# Side-chain changes at the interface of a LolA minibinder

The target was LolA from Sutterella, a carrier protein for outer membrane lipoproteins.

Target sequence: MTAHPNRCLVRTFTALALAAALPFAAHSSACASDAPPAAAEVATLPAFDAMPAGSSEELQKLLAPLAAAHVSGGFEERRTVPGFPKPMVTTGVFEVAGERLFWRAEKPFPSVMTVGPEGVVIESGGEKQMLASADVPAAGRIAELLTGVLSGRFDALTALFDVRARRAGDGVCAAAKPRAAELAQYVGEIRAAGRTHVEHIELLSPQGDRTEILFSGVSARR

Starting design, a 63-residue minibinder with two helices: DRKKQLLKKRYRKYLDFYKSMLKNLKKDREDESEEERERRKERIKEAREFLRELEKQFREVFD

The site included target loops at V81–K86 and P108–P110 and strands bearing R79, M88, K107, S124, E127 and D209. All structures and outcomes here were computed by structure prediction, not measured in an assay. Each step made several changes to the working design, the best binder so far, and only predicted improvements were carried forward.

## 1. F17L, R29Q, E46W

Binder F17 (helix 1) lay against target T12 and L16, loop residue R29 hydrogen-bonded to the target's G125 backbone, and E46 (helix 2) grazed target K107 and P108. Swapped into the working design, these changes left predicted binding about the same. In a shifted pose, L17 added target A15, W46 met K107 and Q29 lost steady contact, so gains and losses may have cancelled.

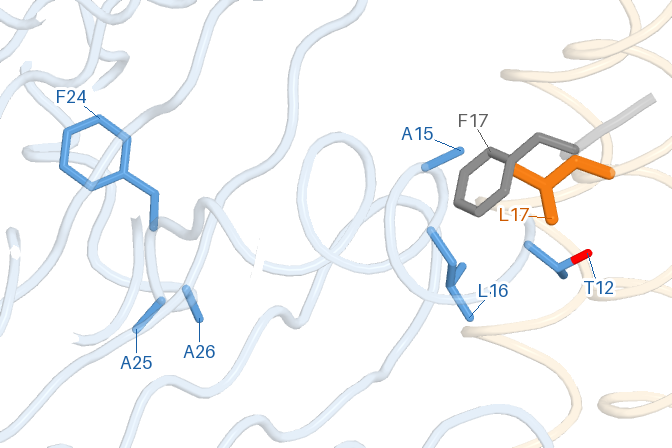
F17L near target T12, A15 and L16, with the old side chain gray, the new one orange and target residues blue. Each close-up shows one of several predicted models, with close polar atoms joined by dashes; the description keeps to bonds found in a majority of the models.

## 2. L22F, F50A, F58Y

Binder F50 (helix 2) covered target S28, M88, P108 and F109, while L22 (helix 1) and F58 (helix 2) only brushed target F109 and F84, respectively. The prediction classed this variant as affinity-reducing. A50 reached only P108 and F109, F22 remained marginal and Y58 had no steady partner. Binder Y14 also lost M88, suggesting that this hydrophobic patch was left underfilled.

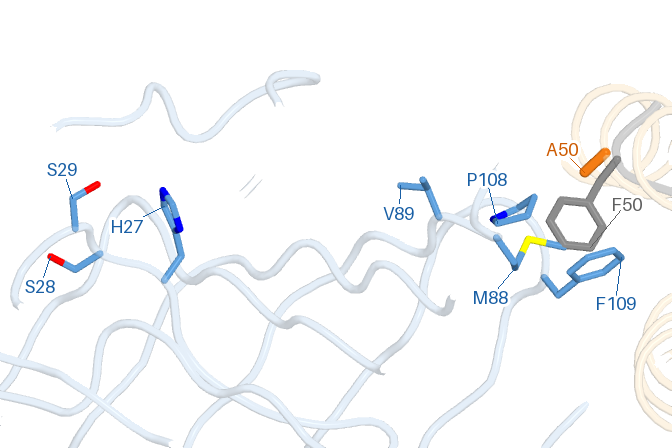
F50A near target S28, M88, P108 and F109.

## 3. Y11F, M21R, N24K

Along helix 1, Y11 touched target F84 and M88, M21 touched F109, and N24 touched L9. Relative to the working design, the variant was predicted to bind better, and it took over that role. The pose shifted, placing F11 against target F84 and P85. R21 kept F109 while hydrogen-bonding to S124 and the P110 backbone, and K24 formed a salt bridge with E127. Long, basic side chains plausibly suited this polar edge, though no change was tested alone.

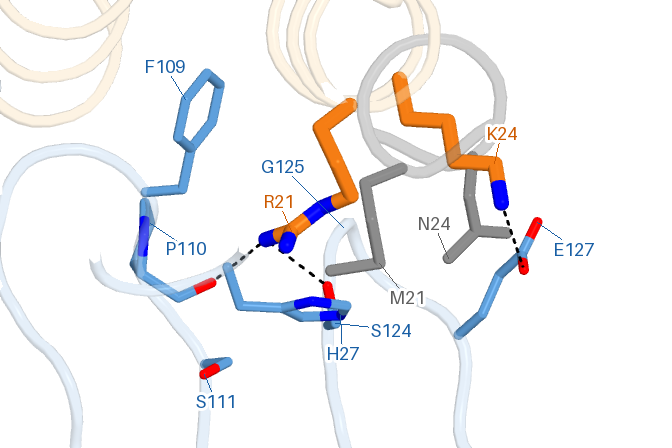
M21R and N24K near target F109, P110, S124 and E127.

## 4. F11A, L22I, Q57M

Binder F11 rested on target F84 and P85, L22 skimmed F109, and Q57 (helix 2) lay along P85 and K86. The model saw a large loss for binding. I22 gained packing on F109 and M57 kept both partners, but A11 lost P85, and binder E53's salt bridge to K86 disappeared. Removing the aromatic ring may have loosened the hold on this target loop.

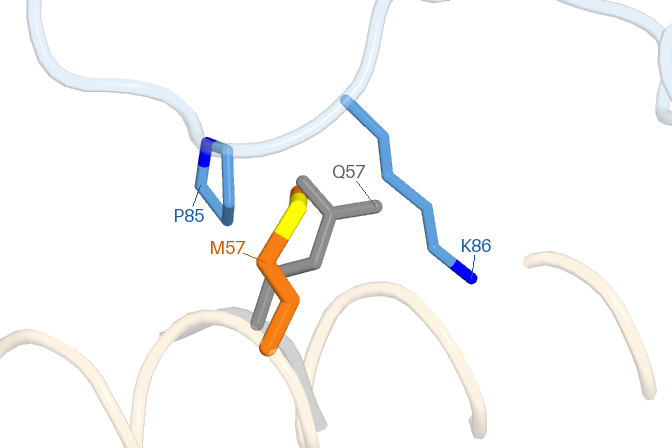
Q57M beside target P85 and K86.

## 5. R43K, E53A, Q57N

On helix 2, R43 touched target P110, E53 paired with K86, and Q57 contacted P85 and K86. This binder was predicted to bind far more weakly than the working design. K43 retained P110, but A53 could form no salt bridge and the shorter N57 reached only P85. Losing both links to target K86 was a likely cause.

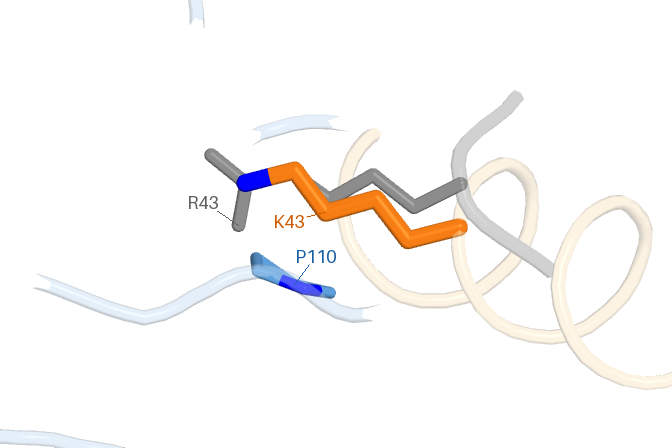
R43K beside target P110.

## 6. Y14H, Y18F, Q57L

On helix 1, Y14 hydrogen-bonded to target R79 and packed against V81, F84 and M88, while Y18 spanned M88 and F109. Binder Q57 adjoined target P85 and K86. The modelled interface became much less stable. The binder could not be placed reliably, so contacts offered no explanation.

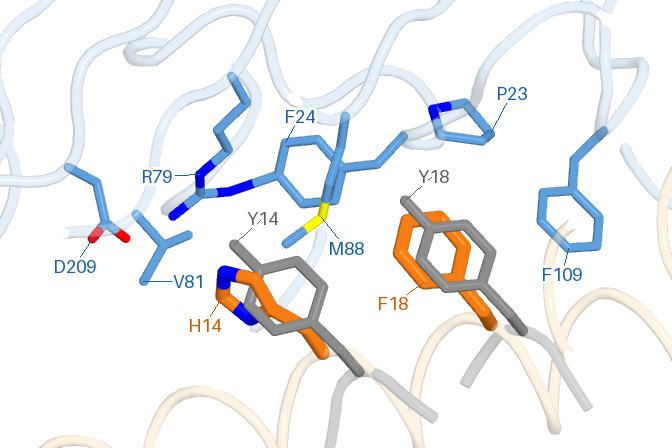
Y14H and Y18F near target R79, V81, M88 and F109.

## 7. K13E, E46R, V61T

Binder K13 (helix 1) grazed target R11, E46 formed a salt bridge with K107, and V61 (helix 2) met P85. These substitutions sharply impaired predicted binding. E13 had no steady contact, R46 and T61 scarcely reached their partners, and binder F11 lost P85. Reversing the charge beside target K107 and weakening the packing on P85 could both have mattered.

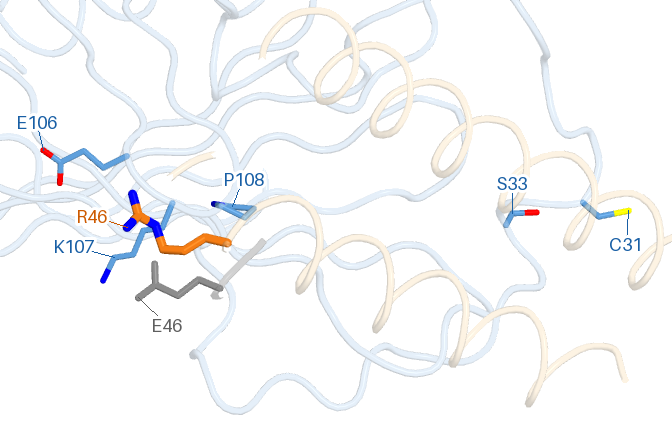
E46R near target K107 and P108.

## 8. Y18F, A47L, Q57G

Binder Y18 and A47 (helix 2) both touched target F109, Y18 also reached M88, and Q57 bordered P85 and K86. The variant was classed as strongly affinity-reducing in the prediction. Without a dependable pose, the cause remained open, although leucine might have crowded F109 and glycine tends to destabilize helices.

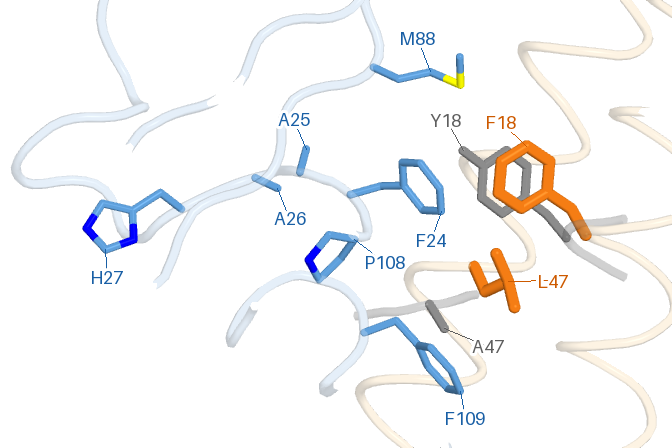
Y18F and A47L near target M88, P108 and F109.

## 9. Y14K, R43H, E46K

Binder Y14 engaged target R79, V81, F84 and M88, R43 touched P110, and E46 paired with K107. Compared with the working design, predicted binding was far worse. H43 kept P110 as the pose moved, but K14 retained only M88 and brought positive charge close to R79, while K46 lost the salt bridge. Both lysines probably clashed with the target's basic residues.

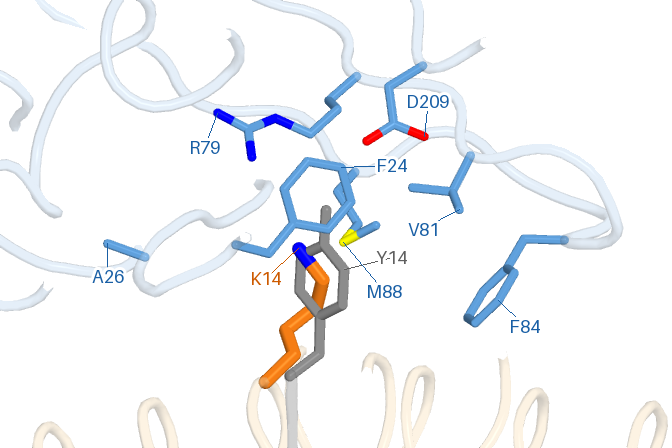
Y14K near target R79, V81, F84 and M88.

## 10. F17L, L22F, F50L

Binder F17 now lacked a steady partner, L22 brushed target F109, and F50 covered M88, P108 and F109. The calculation indicated a heavy loss for binding. In a displaced pose, L17 reached target T12 and F22 met F109, while L50 exchanged M88 for target F24. Like alanine, leucine seemed unable to replace the ring, although L22F accompanied both substitutions.

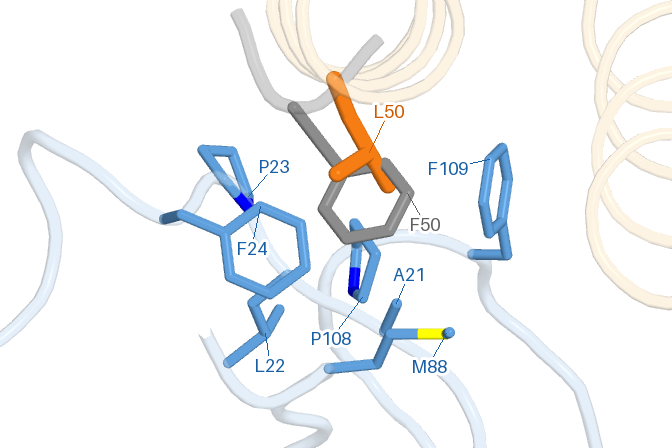
F50L near target F24, M88, P108 and F109.

## 11. R10A, Y18W, R21F

Binder R10 (helix 1) paired with target D209 but lay near the like-charged R79. Binder Y18 touched target M88 and F109, and R21 engaged F109, P110 and S124. This binder was expected to bind much more weakly. No trustworthy pose emerged, though the new side chains could not have preserved R10's salt bridge or R21's hydrogen bonds.

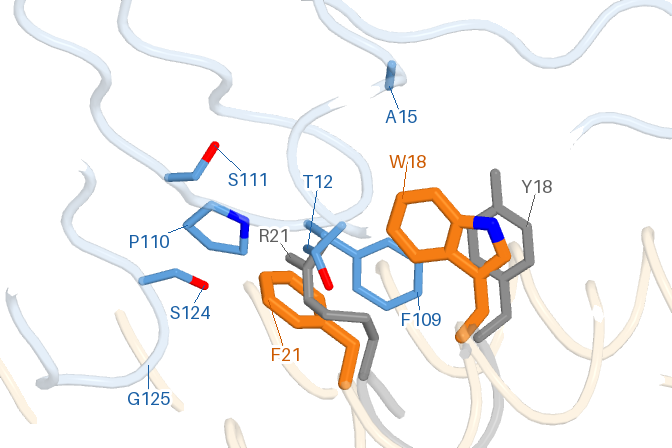
R21F and Y18W near target F109, P110 and S124.

## 12. R10K, F17Y, E53D

Binder R10 sat between target D209 and R79, F17 made no steady contact, and E53 paired with K86. The interface was predicted to be more stable, and this became the working design. K10 kept the D209 salt bridge and packed on V81, without the close approach to R79. Y17 reached target T12 and L16, D53 retained K86, and binder Q57 gained a hydrogen bond to the K86 backbone. Reduced repulsion and extra packing may both have contributed.

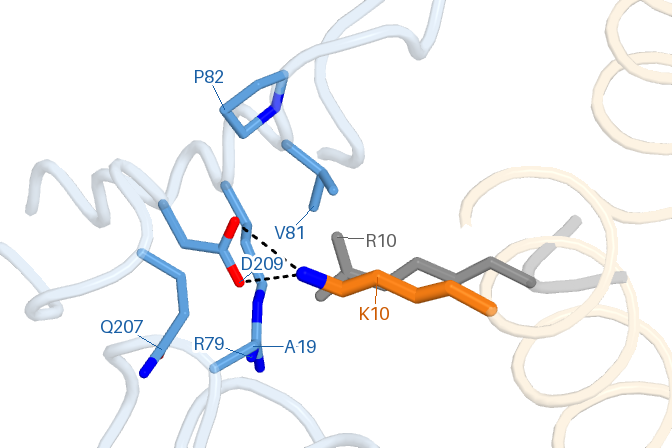
R10K near target R79, V81 and D209.

## 13. Y18I, K24T, A47V

Binder Y18 spanned target M88 and F109, K24 paired with E127, and A47 abutted F109. Introducing these changes greatly weakened predicted binding. The model found no reliable placement, as with every variant replacing Y18 or enlarging A47. Both positions may have required a close fit, but neither was tested alone.

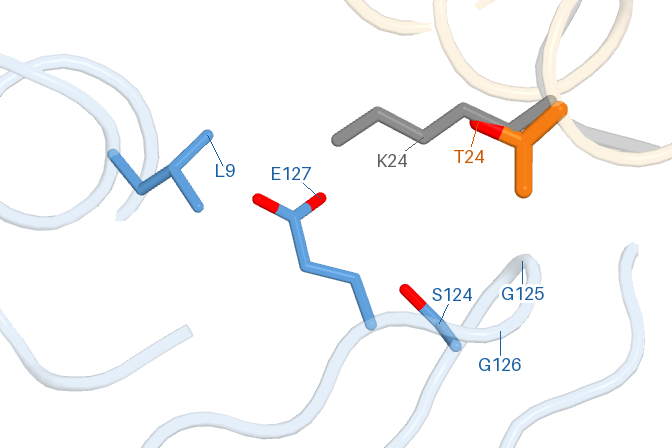
K24T, with the variant laid onto the earlier design's pose, near target S124 and E127.

## 14. K13R, L22M, K24E

Binder K13 had no steady partner, L22 skimmed target F109, and K24 paired with E127. The prediction was roughly affinity-neutral, so the working design stood. R13 remained unengaged, M22 packed on F109 and E24 hydrogen-bonded to target S124. The E127 salt bridge therefore appeared replaceable.

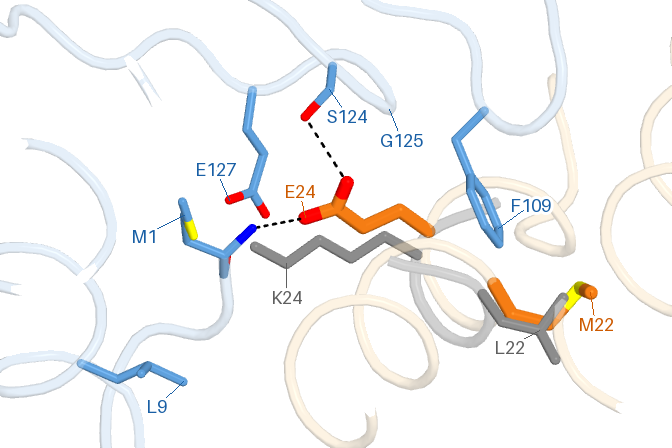
K24E and L22M near target F109, S124 and E127.

## 15. R39Q, R43D, E46V

On helix 2, R39 had no steady contact, R43 touched target P110 and the like-charged K107, and E46 paired with K107. Relative to the working design, predicted binding improved, and the changes were kept. Q39 stayed unengaged, D43 retained P110, and V46 packed on K107 and P108. Removing positive charge near K107, together with this packing, plausibly outweighed the lost salt bridge.

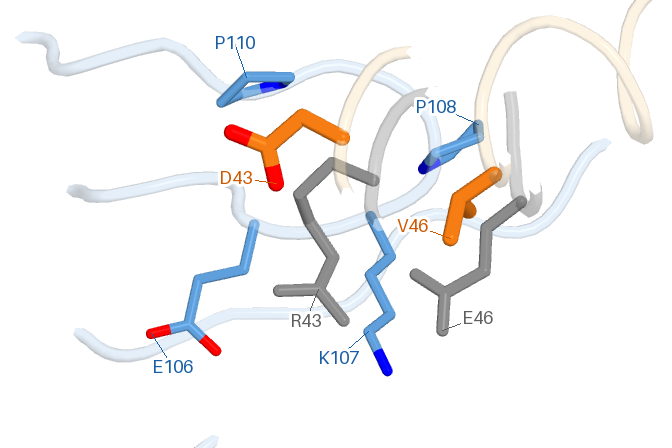
R43D and E46V near target K107, P108 and P110.

## What the predictions favored

The best design combined steps 3, 12 and 15. Its modelled interface was confident, and it was predicted to bind far better than the start.

Final sequence: DRKKQLLKKKFRKYLDYYKSRLKKLKKDREDESEEEREQRKEDIKVAREFLRDLEKQFREVFD

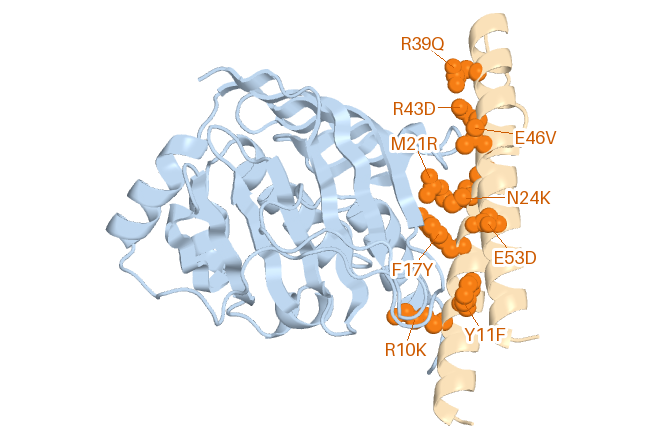
The final complex, with the target pale blue, the binder pale orange and side chains that differ from the start as orange spheres.

The predictions favored an aromatic center, with binder F11, Y14, Y18 and F50 covering target V81, F84, P85, M88, P108 and F109, and a small A47 beside F109. Around it, they favored binder K10 opposite target D209, R21 reaching S124, an acid at 53 and glutamine at 57 against K86, and valine at 46 against K107 and P108. Binder position 24 tolerated either charge.

Because changes came in groups, these preferences remained inferences. The patterns to avoid were shrinking the central rings, replacing binder Y18 or Q57, enlarging A47, and placing positive charge close to target R79 or K107.